Reading a Binding Site: Swaps Against a Cupin Domain Surface

The target is a cupin type-2 domain-containing protein from Corynebacterium; cupins are small beta-barrel proteins. The site sets a mixed chemical problem. Strands offer greasy side chains (Val21, Ile33, Met35, Leu43), while the charges of Arg23, Arg47, Arg87 and Asp17 and the ring of His46 lie close by. Backbone groups in strand and loop also need hydrogen-bonding partners. A binder has to cover the grease without leaving those charges unanswered.

Everything below is computed, not measured: a model supplies both the structures and its own estimate of how well each interface holds. Whether any design binds in reality is unknown.

Target sequence: MSFHDVIAAAPAPVDGDGPAVQRLQTADGVNLIAMRFRAGQSLPDHRAAHPILVQCMEGRVRFSVGDRTETLTPGRVAHLPSMVPHRVDADEDSVFLLSMLT

The binder is a 76-residue miniprotein. Each design below changes the running best, which at first is the starting design.

Starting binder sequence: MKELEGKELTEKQAKKLVKIIKEAPGLQDIAEQYIENDLKAVILKIEDDKVRVKAFDNKKRTKSITLIIPKDELLN

Here is the predicted structure of the unmutated complex.
Amino acid sequence: MSFHDVIAAAPAPVDGDGPAVQRLQTADGVNLIAMRFRAGQSLPDHRAAHPILVQCMEGRVRFSVGDRTETLTPGRVAHLPSMVPHRVDADEDSVFLLSMLT
Amino acid sequence: MKELEGKELTEKQAKKLVKIIKEAPGLQDIAEQYIENDLKAVILKIEDDKVRVKAFDNKKRTKSITLIIPKDELLN
């Protein structure tokens, strides 16, 4: 069993165009990655080799797939199949959790 | 090791960072646009058990992402 307080464990914010990124866990069946965004930072278009669940644990981010954009705030979860390009843009200072299903 | 803050990773350290990223598939997917065979990165801060490393777009060095790595995995 592993336990993560994601907001507390997320790294301190950084300057620049991209977020601070920290691996929380590499485990059988799931990899957990926490990110800290300042408002205005983004994670540009990329794709994951595995299906993902993404959650905004604190703050507000826009999650975009092609022309569709969904706002993520606490309490919302997005699922994305493998190999589908996506990007994240933070509207506020935010903590973002990526769960990669392996 | 405060004297390493602000300095680029050595070649050996850069190879370790690439390995750490490749062994964490979620991290690999996020960071791969900044990391090819020839990673460029700078140590921003060394803490008791962690190091903050800024990785750059190799061609432009204007895009960056910051990775928080266990100190012993990267610097030892």
């Amino acid at each position: 069993m592993s336990f993560h307080d994601v907001i507390a464990a997320a790294p301190a914010p950084v300057d620049g165009d991209g977020p601070a990124v920290q691996r929380l866990q590499t485990a059988d069946g799931v990899n957990l990655i926490a990110m800290r965004f300042r408002a205005g930072q983004s994670l540009p278009d990329h794709r994951a080799a595995h299906p993902i669940l993404v959650q905004c644990m604190e703050g507000r981010v826009r999650f975009s797939v092609g022309d569709r954009t969904e706002t993520l705030t606490p309490g919302r979860v997005a699922h994305l199949p493998s190999m589908v390009p996506h990007r994240v843009d933070a509207d506020e200072d935010s903590v973002f959790l990526l769960s990669m299903l392996t | 090791m405060k004297e390493l803050e602000g300095k680029e990773l050595t070649e050996k350290q850069a190879k370790k960072l690439v390995k750490i990223i490749k062994e964490a598939p979620g991290l690999q997917d996020i960071a791969e646009q900044y990391i090819e065979n020839d990673l460029k990165a700078v140590i921003l801060k060394i803490e008791d058990d962690k190091v903050r490393v800024k990785a750059f777009d190799n061609k432009k060095r204007t895009k960056s992402i910051t990775l928080i790595i266990p100190k012993d995995e990267l610097l030892n």

1. Binder Ser64 sits in a loop, its backbone hydrogen-bonded to target Asp17. Ile68, in strand 3, lies against target Pro11 and Gln22 and pairs backbone to backbone with target Val21. What do Ser64Asn and Ile68Tyr do together? Prediction: predicted affinity decreases, and the starting design remains the running best. The model finds no arrangement it trusts for either new residue, so the contacts cannot explain the drop. The bulk of tyrosine may be hard to fit where isoleucine sat, but the two swaps are not separated.

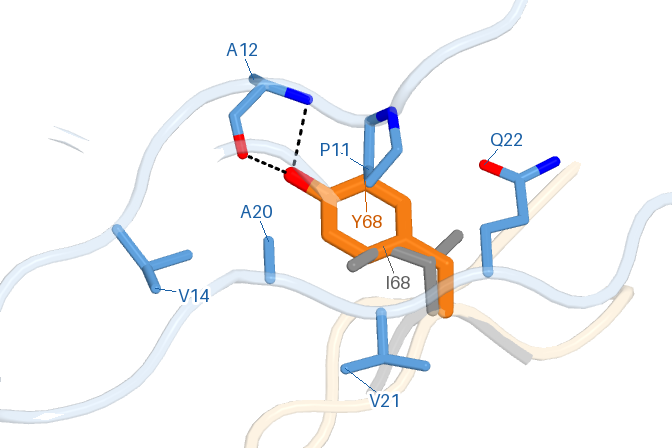
Binder swap Ile68Tyr, old side chain gray and new one orange, with target Pro11, Ala12, Val14, Ala20, Val21 and Gln22 in blue. The close-ups each come from a single predicted structure, whose polar contacts are dashed; the discussion ignores those that don't recur across predictions.

2. Binder Ile21, in helix 1, has no lasting contact with the target. Does Ile21Met matter? Prediction: predicted affinity decreases, so the running best is unchanged. Methionine's placement is not reliable either, and no contact accounts for the result. A change in how the binder packs internally is possible, but the contacts do not show it.

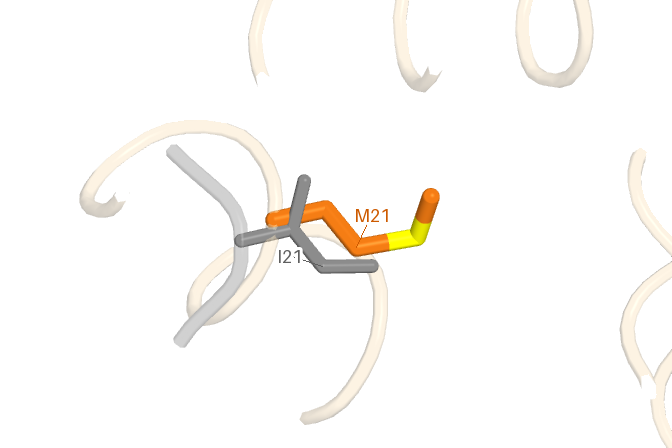
Binder swap Ile21Met, with no target residue close enough to be drawn.

3. Binder Pro25, near the end of helix 1, only grazes target Asn31, His50 and Met100. Lys63, in the loop before strand 3, brushes target Asp17 and Pro44. What follows from Pro25Leu with Lys63Ala? Prediction: predicted affinity increases sharply, and this becomes the running best. The whole pose shifts. Leu25 now rests on target Val21, Arg23 and Ile33, and Ala63 sits against Asp17 and Pro44. Binder Leu27 reaches target His46, and binder Gln28 pairs backbone to backbone with target Arg47, while Asp29 loses its contacts with Ala48 and Ala49. A larger greasy side chain plausibly suits Val21 and Ile33, though the credit is shared between the swaps.

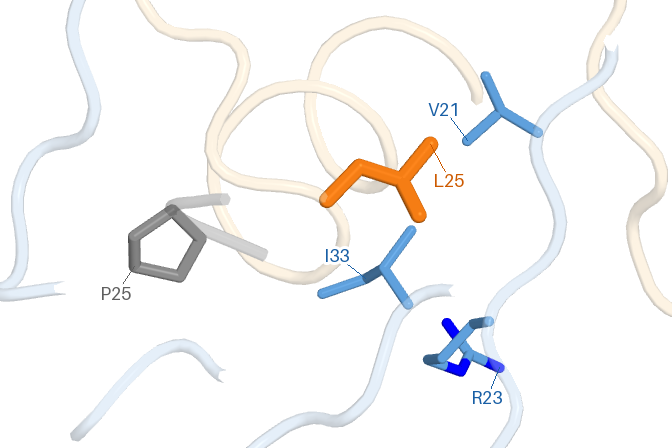
Binder swap Pro25Leu, with the old binder laid onto the new pose and target Val21, Arg23 and Ile33 drawn.

4. Binder Gly26, in the loop after helix 1, lightly touches target His46, Arg47, Ala48 and Met100. Glu73, in helix 3, forms a salt bridge with target Arg23. How does the design respond to Gly26Leu plus Glu73Arg? Prediction: predicted affinity drops steeply, and the running best stands. Neither new residue has a dependable position. Arg73 would bring positive charge towards a positive target residue, a likely penalty, but Gly26Leu may share the blame.

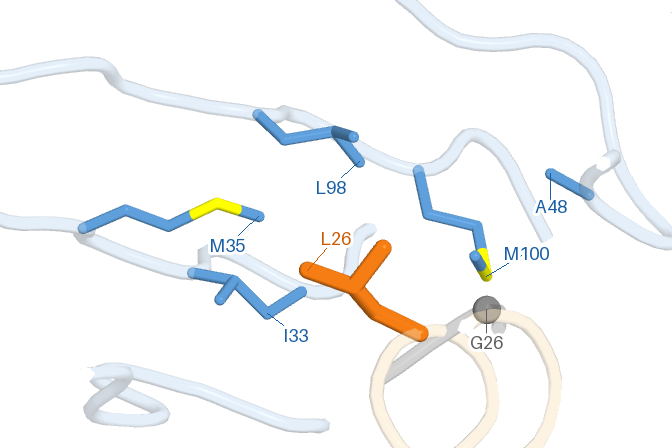
Binder swap Gly26Leu, with target Ile33, Met35, Ala48, Leu98 and Met100 drawn.

5. Binder Gln28, at the start of helix 2, pairs backbone to backbone with target Arg47. What does Gln28Gly do on its own? Prediction: predicted affinity increases, giving a new running best. Gly28 merely skims Arg47, but its neighbours gain: the side chain of Asp29 hydrogen-bonds to the backbone of target Arg47, Ile30 lies against target His46, and the backbone of Ala63 bonds to target Asp17. Binder Leu67 gives up its contact with target Val21. With no side chain, glycine may leave room for Asp29 and Ile30 to settle.

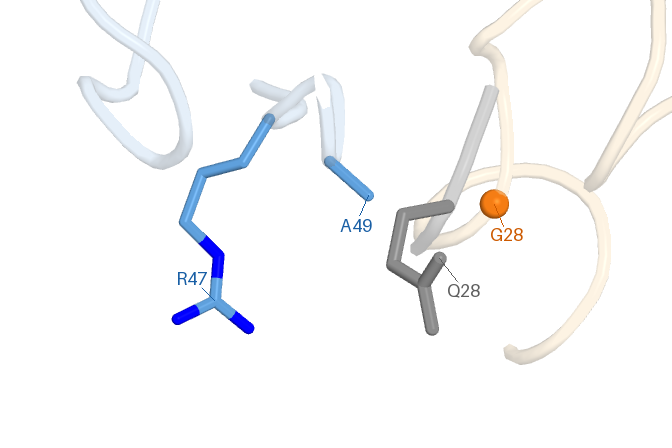
Binder swap Gln28Gly, with target Arg47 and Ala49 drawn.

6. Binder Glu23 skims target Asn31 and Met100, and Leu27 lies against target His46. Can Glu23Lys and Leu27Ile be absorbed? Prediction: predicted affinity decreases, and the running best holds. Both new residues touch the same target residues as before. Asp29 gains a backbone pairing with target Arg47, but Ala63 and Ser64 lose hydrogen bonds to target Asp17. Those losses may contribute, yet they lie away from the swapped positions, so the cause stays unclear.

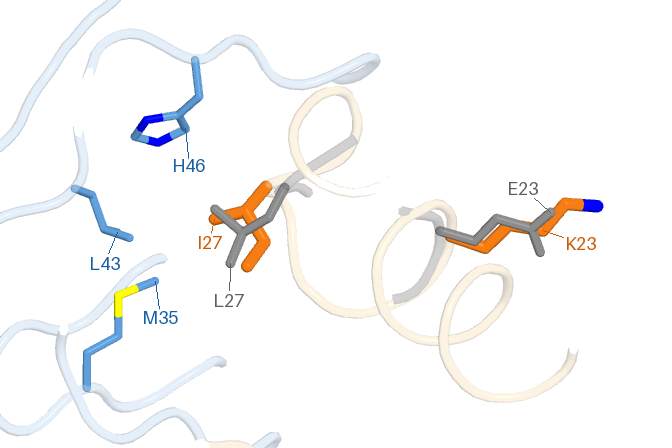
Binder swaps Leu27Ile and Glu23Lys, with target Met35, Leu43 and His46 drawn.

7. Binder Ala24 sits against target Arg23, and its backbone hydrogen-bonds to target Asn31. Arg61 grazes target Asp17; Ile65 grazes target Pro19, Val21 and Leu43. What is the combined effect of Ala24Asp, Arg61Gly and Ile65Met? Prediction: predicted affinity increases, and the running best moves on. Asp24 keeps the backbone bond, adds a salt bridge with target Arg23 and touches Thr26. Met65 rests on target Val21, Gly61 touches nothing steadily, and Leu25 loses Val21. Pairing a negative aspartate with a positive arginine is a plausible source of the gain, but three swaps arrive together.

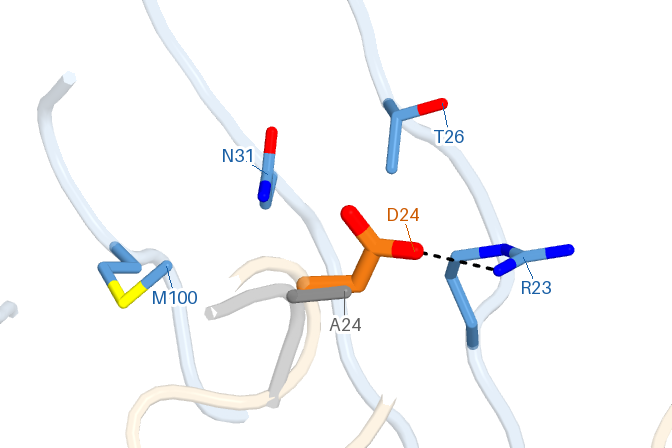
Binder swap Ala24Asp, with target Arg23, Thr26, Asn31 and Met100 drawn.

8. Binder Asp24 now holds the salt bridge with target Arg23, touches Thr26 and bonds through its backbone to Asn31. Ala63 sits against target Pro44. What happens with Asp24Gly and Ala63Lys? Prediction: predicted affinity decreases, leaving the running best in place. Gly24 retains only the backbone bond. Lys63 reaches target Asp17 and Pro44 and hydrogen-bonds to Ser42, but it also nears the like charge of Arg87. Leu25 regains target Val21, while Ser64 loses its bonds to Asp17 and Met65 leaves Val21. The lost charge opposite Arg23 probably hurts, though the pair is not isolated.

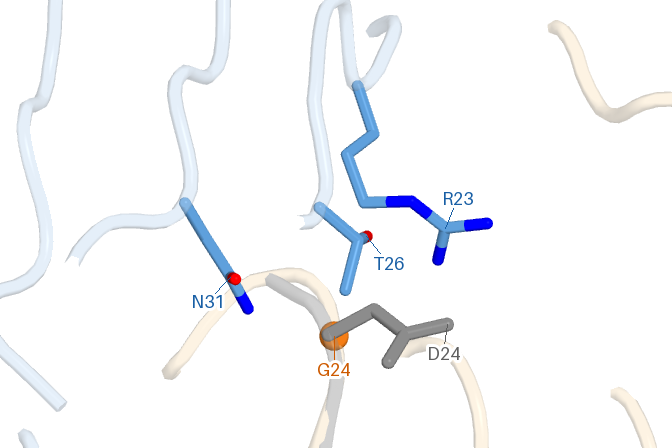
Binder swap Asp24Gly, with target Arg23, Thr26 and Asn31 drawn.

9. Binder Leu25 lies on target Arg23 and Ile33, and Leu27 on target His46. What if both are trimmed, by Leu25Ala and Leu27Ala? Prediction: predicted affinity falls sharply, and the running best is kept. Ala25 just reaches Ile33, and Ala27 only skims target Arg47. Alanine is too small to replace leucine's greasy contact, which likely explains the loss, but the share belonging to each position is unknown.

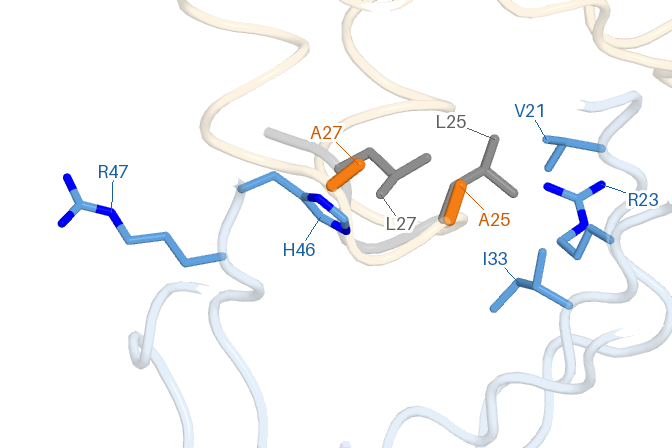
Binder swaps Leu25Ala and Leu27Ala, with target Val21, Arg23, Ile33, His46 and Arg47 drawn.

10. Take Asp24Gly and Ala63Lys again, now with Met65Ile. Asp24 holds target Arg23, Ala63 rests on target Pro44 and Met65 covers target Val21. Does the third swap change the picture? Prediction: predicted affinity decreases strongly, and the running best survives. Gly24 keeps the backbone bond to target Asn31, Lys63 bonds through its backbone to target Asp17 while resting on Pro44, and Ile65 merely grazes Pro19 and Leu43. Leu25 and Leu67 gain Val21, but Ser64 loses Asp17. The missing salt bridge is again a likely cost, and the larger drop than with the first two swaps alone hints that Ile65 adds to it.

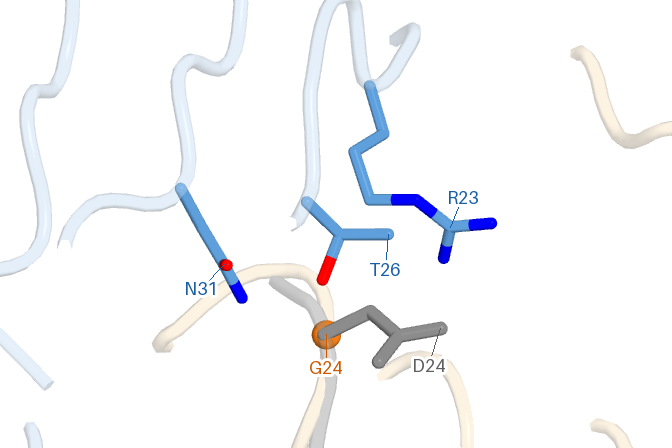
Binder swap Asp24Gly, with target Arg23, Thr26 and Asn31 drawn.

11. Now leave Ala63 alone and make only Asp24Gly and Met65Ile, at the residues facing target Arg23 and Val21. Is the design any better off? Prediction: no, predicted affinity again decreases strongly, and the running best does not change. Gly24 has just its backbone bond to target Asn31, and Ile65 skims Pro19 and Leu43. Leu25 gains target Val21, while Ser64 loses both bonds to Asp17. The result fits a need for negative charge near Arg23, although Asp24Gly has not been tested alone.

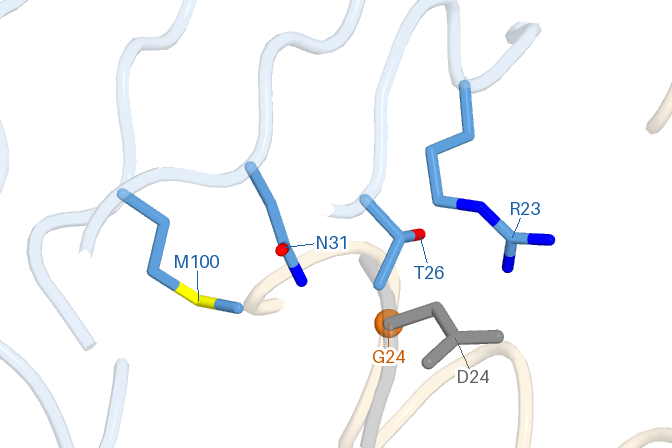
Binder swap Asp24Gly, with target Arg23, Thr26, Asn31 and Met100 drawn.

12. Binder Gly61 makes no steady contact, and Ala63 sits against target Pro44. What do Gly61Arg and Ala63Lys do while Asp24 stays? Prediction: predicted affinity increases, and this design becomes the running best. Arg61 still touches nothing steadily. Lys63 lies against target Asp17 and hydrogen-bonds to Ser42, despite the like charge of Arg87 nearby; Met65 loses target Val21. Attraction between lysine and Asp17 may help, but Arg61 could also contribute in ways the contacts do not show.

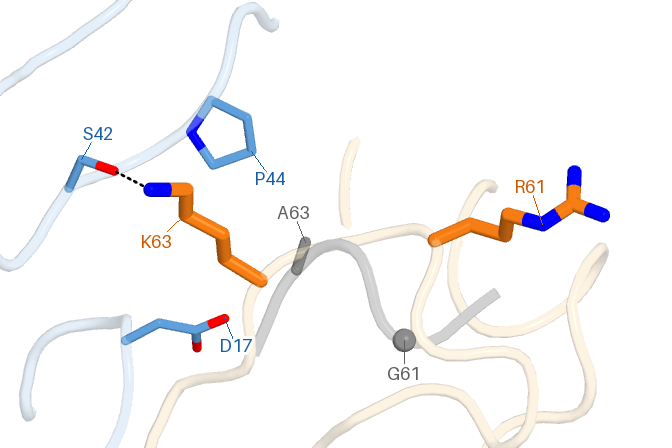
Binder swaps Ala63Lys and Gly61Arg, with target Asp17, Ser42 and Pro44 drawn.

13. Binder Glu23 skims target Asn31 and Met100, Gly26 brushes His46, Arg47, Ala48 and Met100, and Ser64 bonds to target Asp17 through both backbone and side chain. What do Glu23Val, Gly26Pro and Ser64Met bring? Prediction: predicted affinity falls a long way, and the running best stays. Val23 touches what Glu23 did, and Pro26 gains target Ile33 and Leu98. Met64 only grazes Gly18, Pro19, Ser42 and Leu43, Lys63 loses Asp17 and Ser42, and Ile30 leaves Pro44. Methionine's greasy side chain cannot replace serine's polar bond to Asp17, a probable part of a loss shared by three swaps.

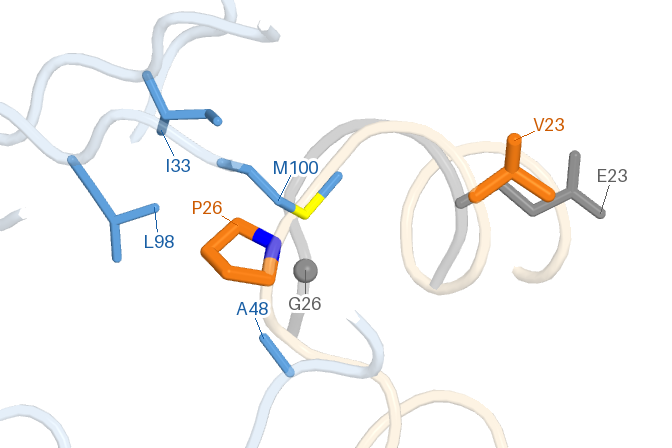
Binder swaps Gly26Pro and Glu23Val, with target Ile33, Ala48, Leu98 and Met100 drawn.

14. Binder Asp29 lies against target His46 and Arg47, forms a salt bridge with Arg47 and hydrogen-bonds to its backbone. Pro70, in strand 3, grazes target Arg23. Would Asp29Tyr and Pro70Ala serve better? Prediction: predicted affinity decreases, and the running best remains. Tyr29 spreads over target Asp45, His46, Arg47 and Pro85 and hydrogen-bonds to Arg47, while Ala70 touches nothing steadily. Lys63 loses Asp17 and Ser42. Tyrosine offers more surface but no negative charge for Arg47, a plausible reason, with Pro70Ala as a confounder.

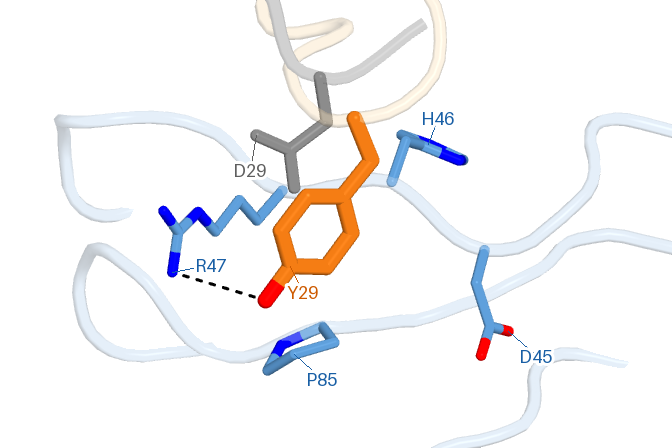
Binder swap Asp29Tyr, with target Asp45, His46, Arg47 and Pro85 drawn.

15. Binder Leu27 covers target His46, and Ser64 holds target Asp17 by backbone and side chain. What is the effect of Leu27Ile with Ser64Ile? Prediction: predicted affinity decreases greatly, so the running best is retained. Ile27 still rests on His46, but Ile64 merely skims Gly18, Pro19, Ser42 and Leu43. Asp29 loses its bond to the backbone of target Arg47, and Ile30 leaves Pro44 and His46. Isoleucine has no polar group to offer Asp17, which likely matters, though Leu27Ile may also cost something.

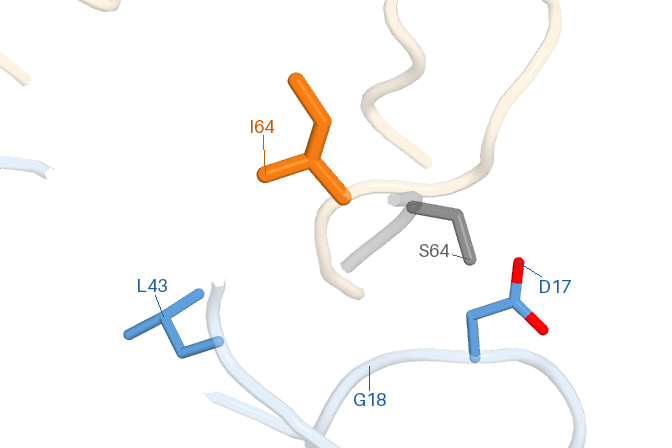
Binder swap Ser64Ile, with target Asp17, Gly18 and Leu43 drawn.

16. Binder Asp29 both bonds to the backbone of target Arg47 and pairs with its charge. What does Asp29Asn, a near match in size without the charge, reveal? Prediction: predicted affinity decreases, and the running best is untouched. The side chain of Asn29 hydrogen-bonds to the backbone of target Asp45 and Arg47 and still lies on His46, but the salt bridge is gone. Since this swap stands alone, the lost charge is the most likely reason.

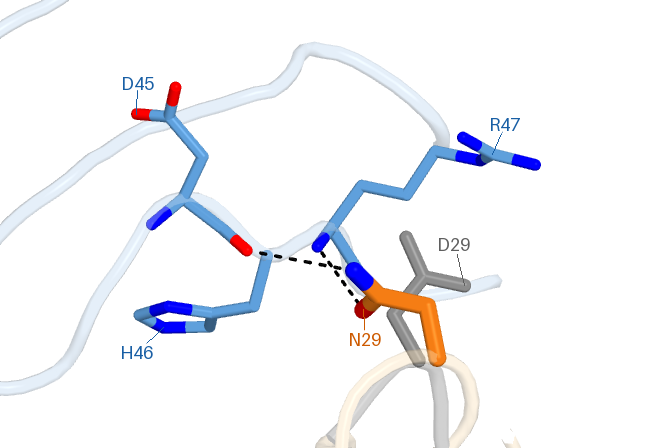
Binder swap Asp29Asn, with target Asp45, His46 and Arg47 drawn.

17. Binder Pro70 only grazes target Arg23. Can Pro70Val be harmless? Prediction: no, predicted affinity decreases by a large margin, and the running best is kept. Val70 makes no steady contact, and Lys63 loses target Asp17 and Ser42. So slight a direct contact does not explain so large a drop; proline's rigidity may help hold the binder's shape, but that is a guess.

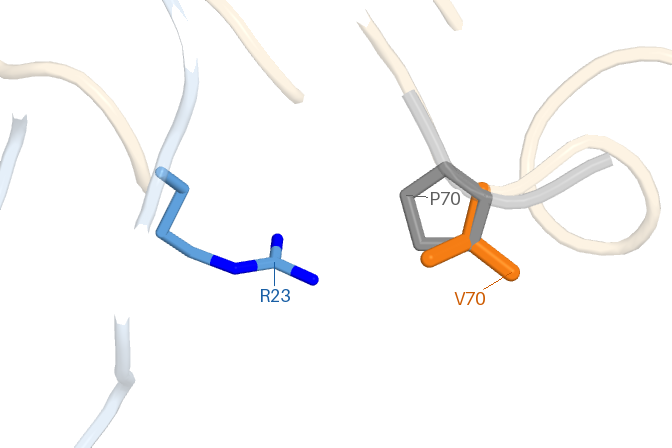
Binder swap Pro70Val, with target Arg23 drawn.

18. Binder Thr66 lies against target Val14 and pairs backbone to backbone with Pro19 and Val21. Leu67 skims Val21, and Glu73 forms a salt bridge with target Arg23. What comes of Thr66Ser, Leu67Ala and Glu73Ser? Prediction: predicted affinity plunges, and the running best stands. Ser66 and Ala67 keep the contacts of their predecessors, but Ser73 touches nothing steadily. Elsewhere, Asp24 loses its backbone bond to target Asn31, and Lys63 leaves Asp17. The lost negative charge opposite Arg23 is the clearest likely cost, though three swaps share the result.

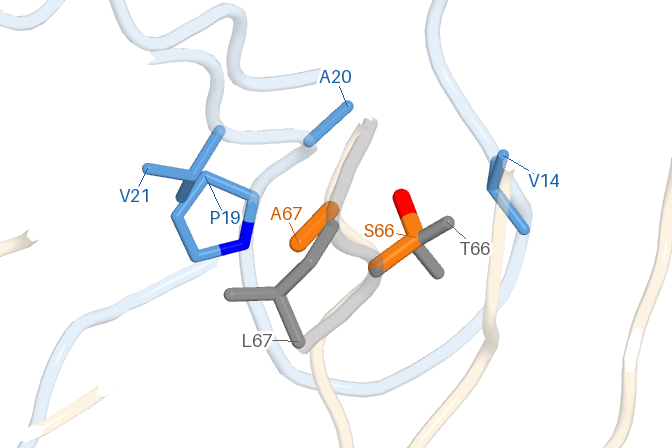
Binder swaps Thr66Ser and Leu67Ala, with target Val14, Pro19, Ala20 and Val21 drawn.

The overall best is the design with Gly61Arg and Ala63Lys. Its predicted affinity is far above that of the starting design. It differs from the start by Ala24Asp, Pro25Leu, Gln28Gly and Ile65Met; positions 61 and 63 are back to their original arginine and lysine.

Final binder sequence: MKELEGKELTEKQAKKLVKIIKEDLGLGDIAEQYIENDLKAVILKIEDDKVRVKAFDNKKRTKSMTLIIPKDELLN

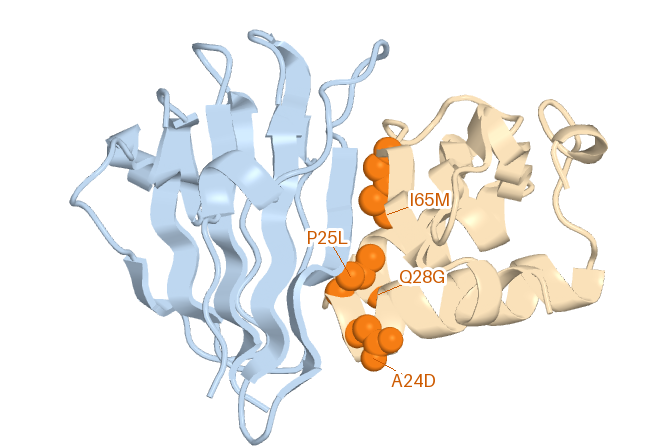
The whole final complex, target pale blue and binder pale orange, with side chains that differ from the start shown as orange spheres.

What does this target want from a binder? The predictions favor negative charge facing its arginines. Asp29 opposite target Arg47 has the firmest support, because asparagine alone lowers predicted affinity. Asp24 and Glu73 opposite target Arg23 follow the same logic, but every swap that removes either one comes with others.

They also favor leucine at positions 25 and 27, over target Ile33 and His46. Cutting both to alanine is costly; isoleucine at 27 keeps the contact but appears only in designs that lose ground. At position 28, glycine is favored over glutamine, on the evidence of a single swap.

Near target Asp17, a small polar serine at position 64 looks best, since asparagine, methionine and isoleucine all appear in weaker designs, always with other swaps. Lysine at 63 can work beside it, provided the rest of the interface holds: it appears in both stronger and weaker designs. In strand 3, the backbone pairing of Thr66 and Ile68 with the target's Pro19 and Val21 is worth preserving, and methionine at 65 seems safer than isoleucine.

The predictions advise against placing positive charge by Arg23, trimming the leucines, or putting greasy side chains at position 64. They also warn against disturbing Pro70 or Ile21 merely because they touch little: each loses predicted affinity when swapped alone, for reasons the contacts do not show.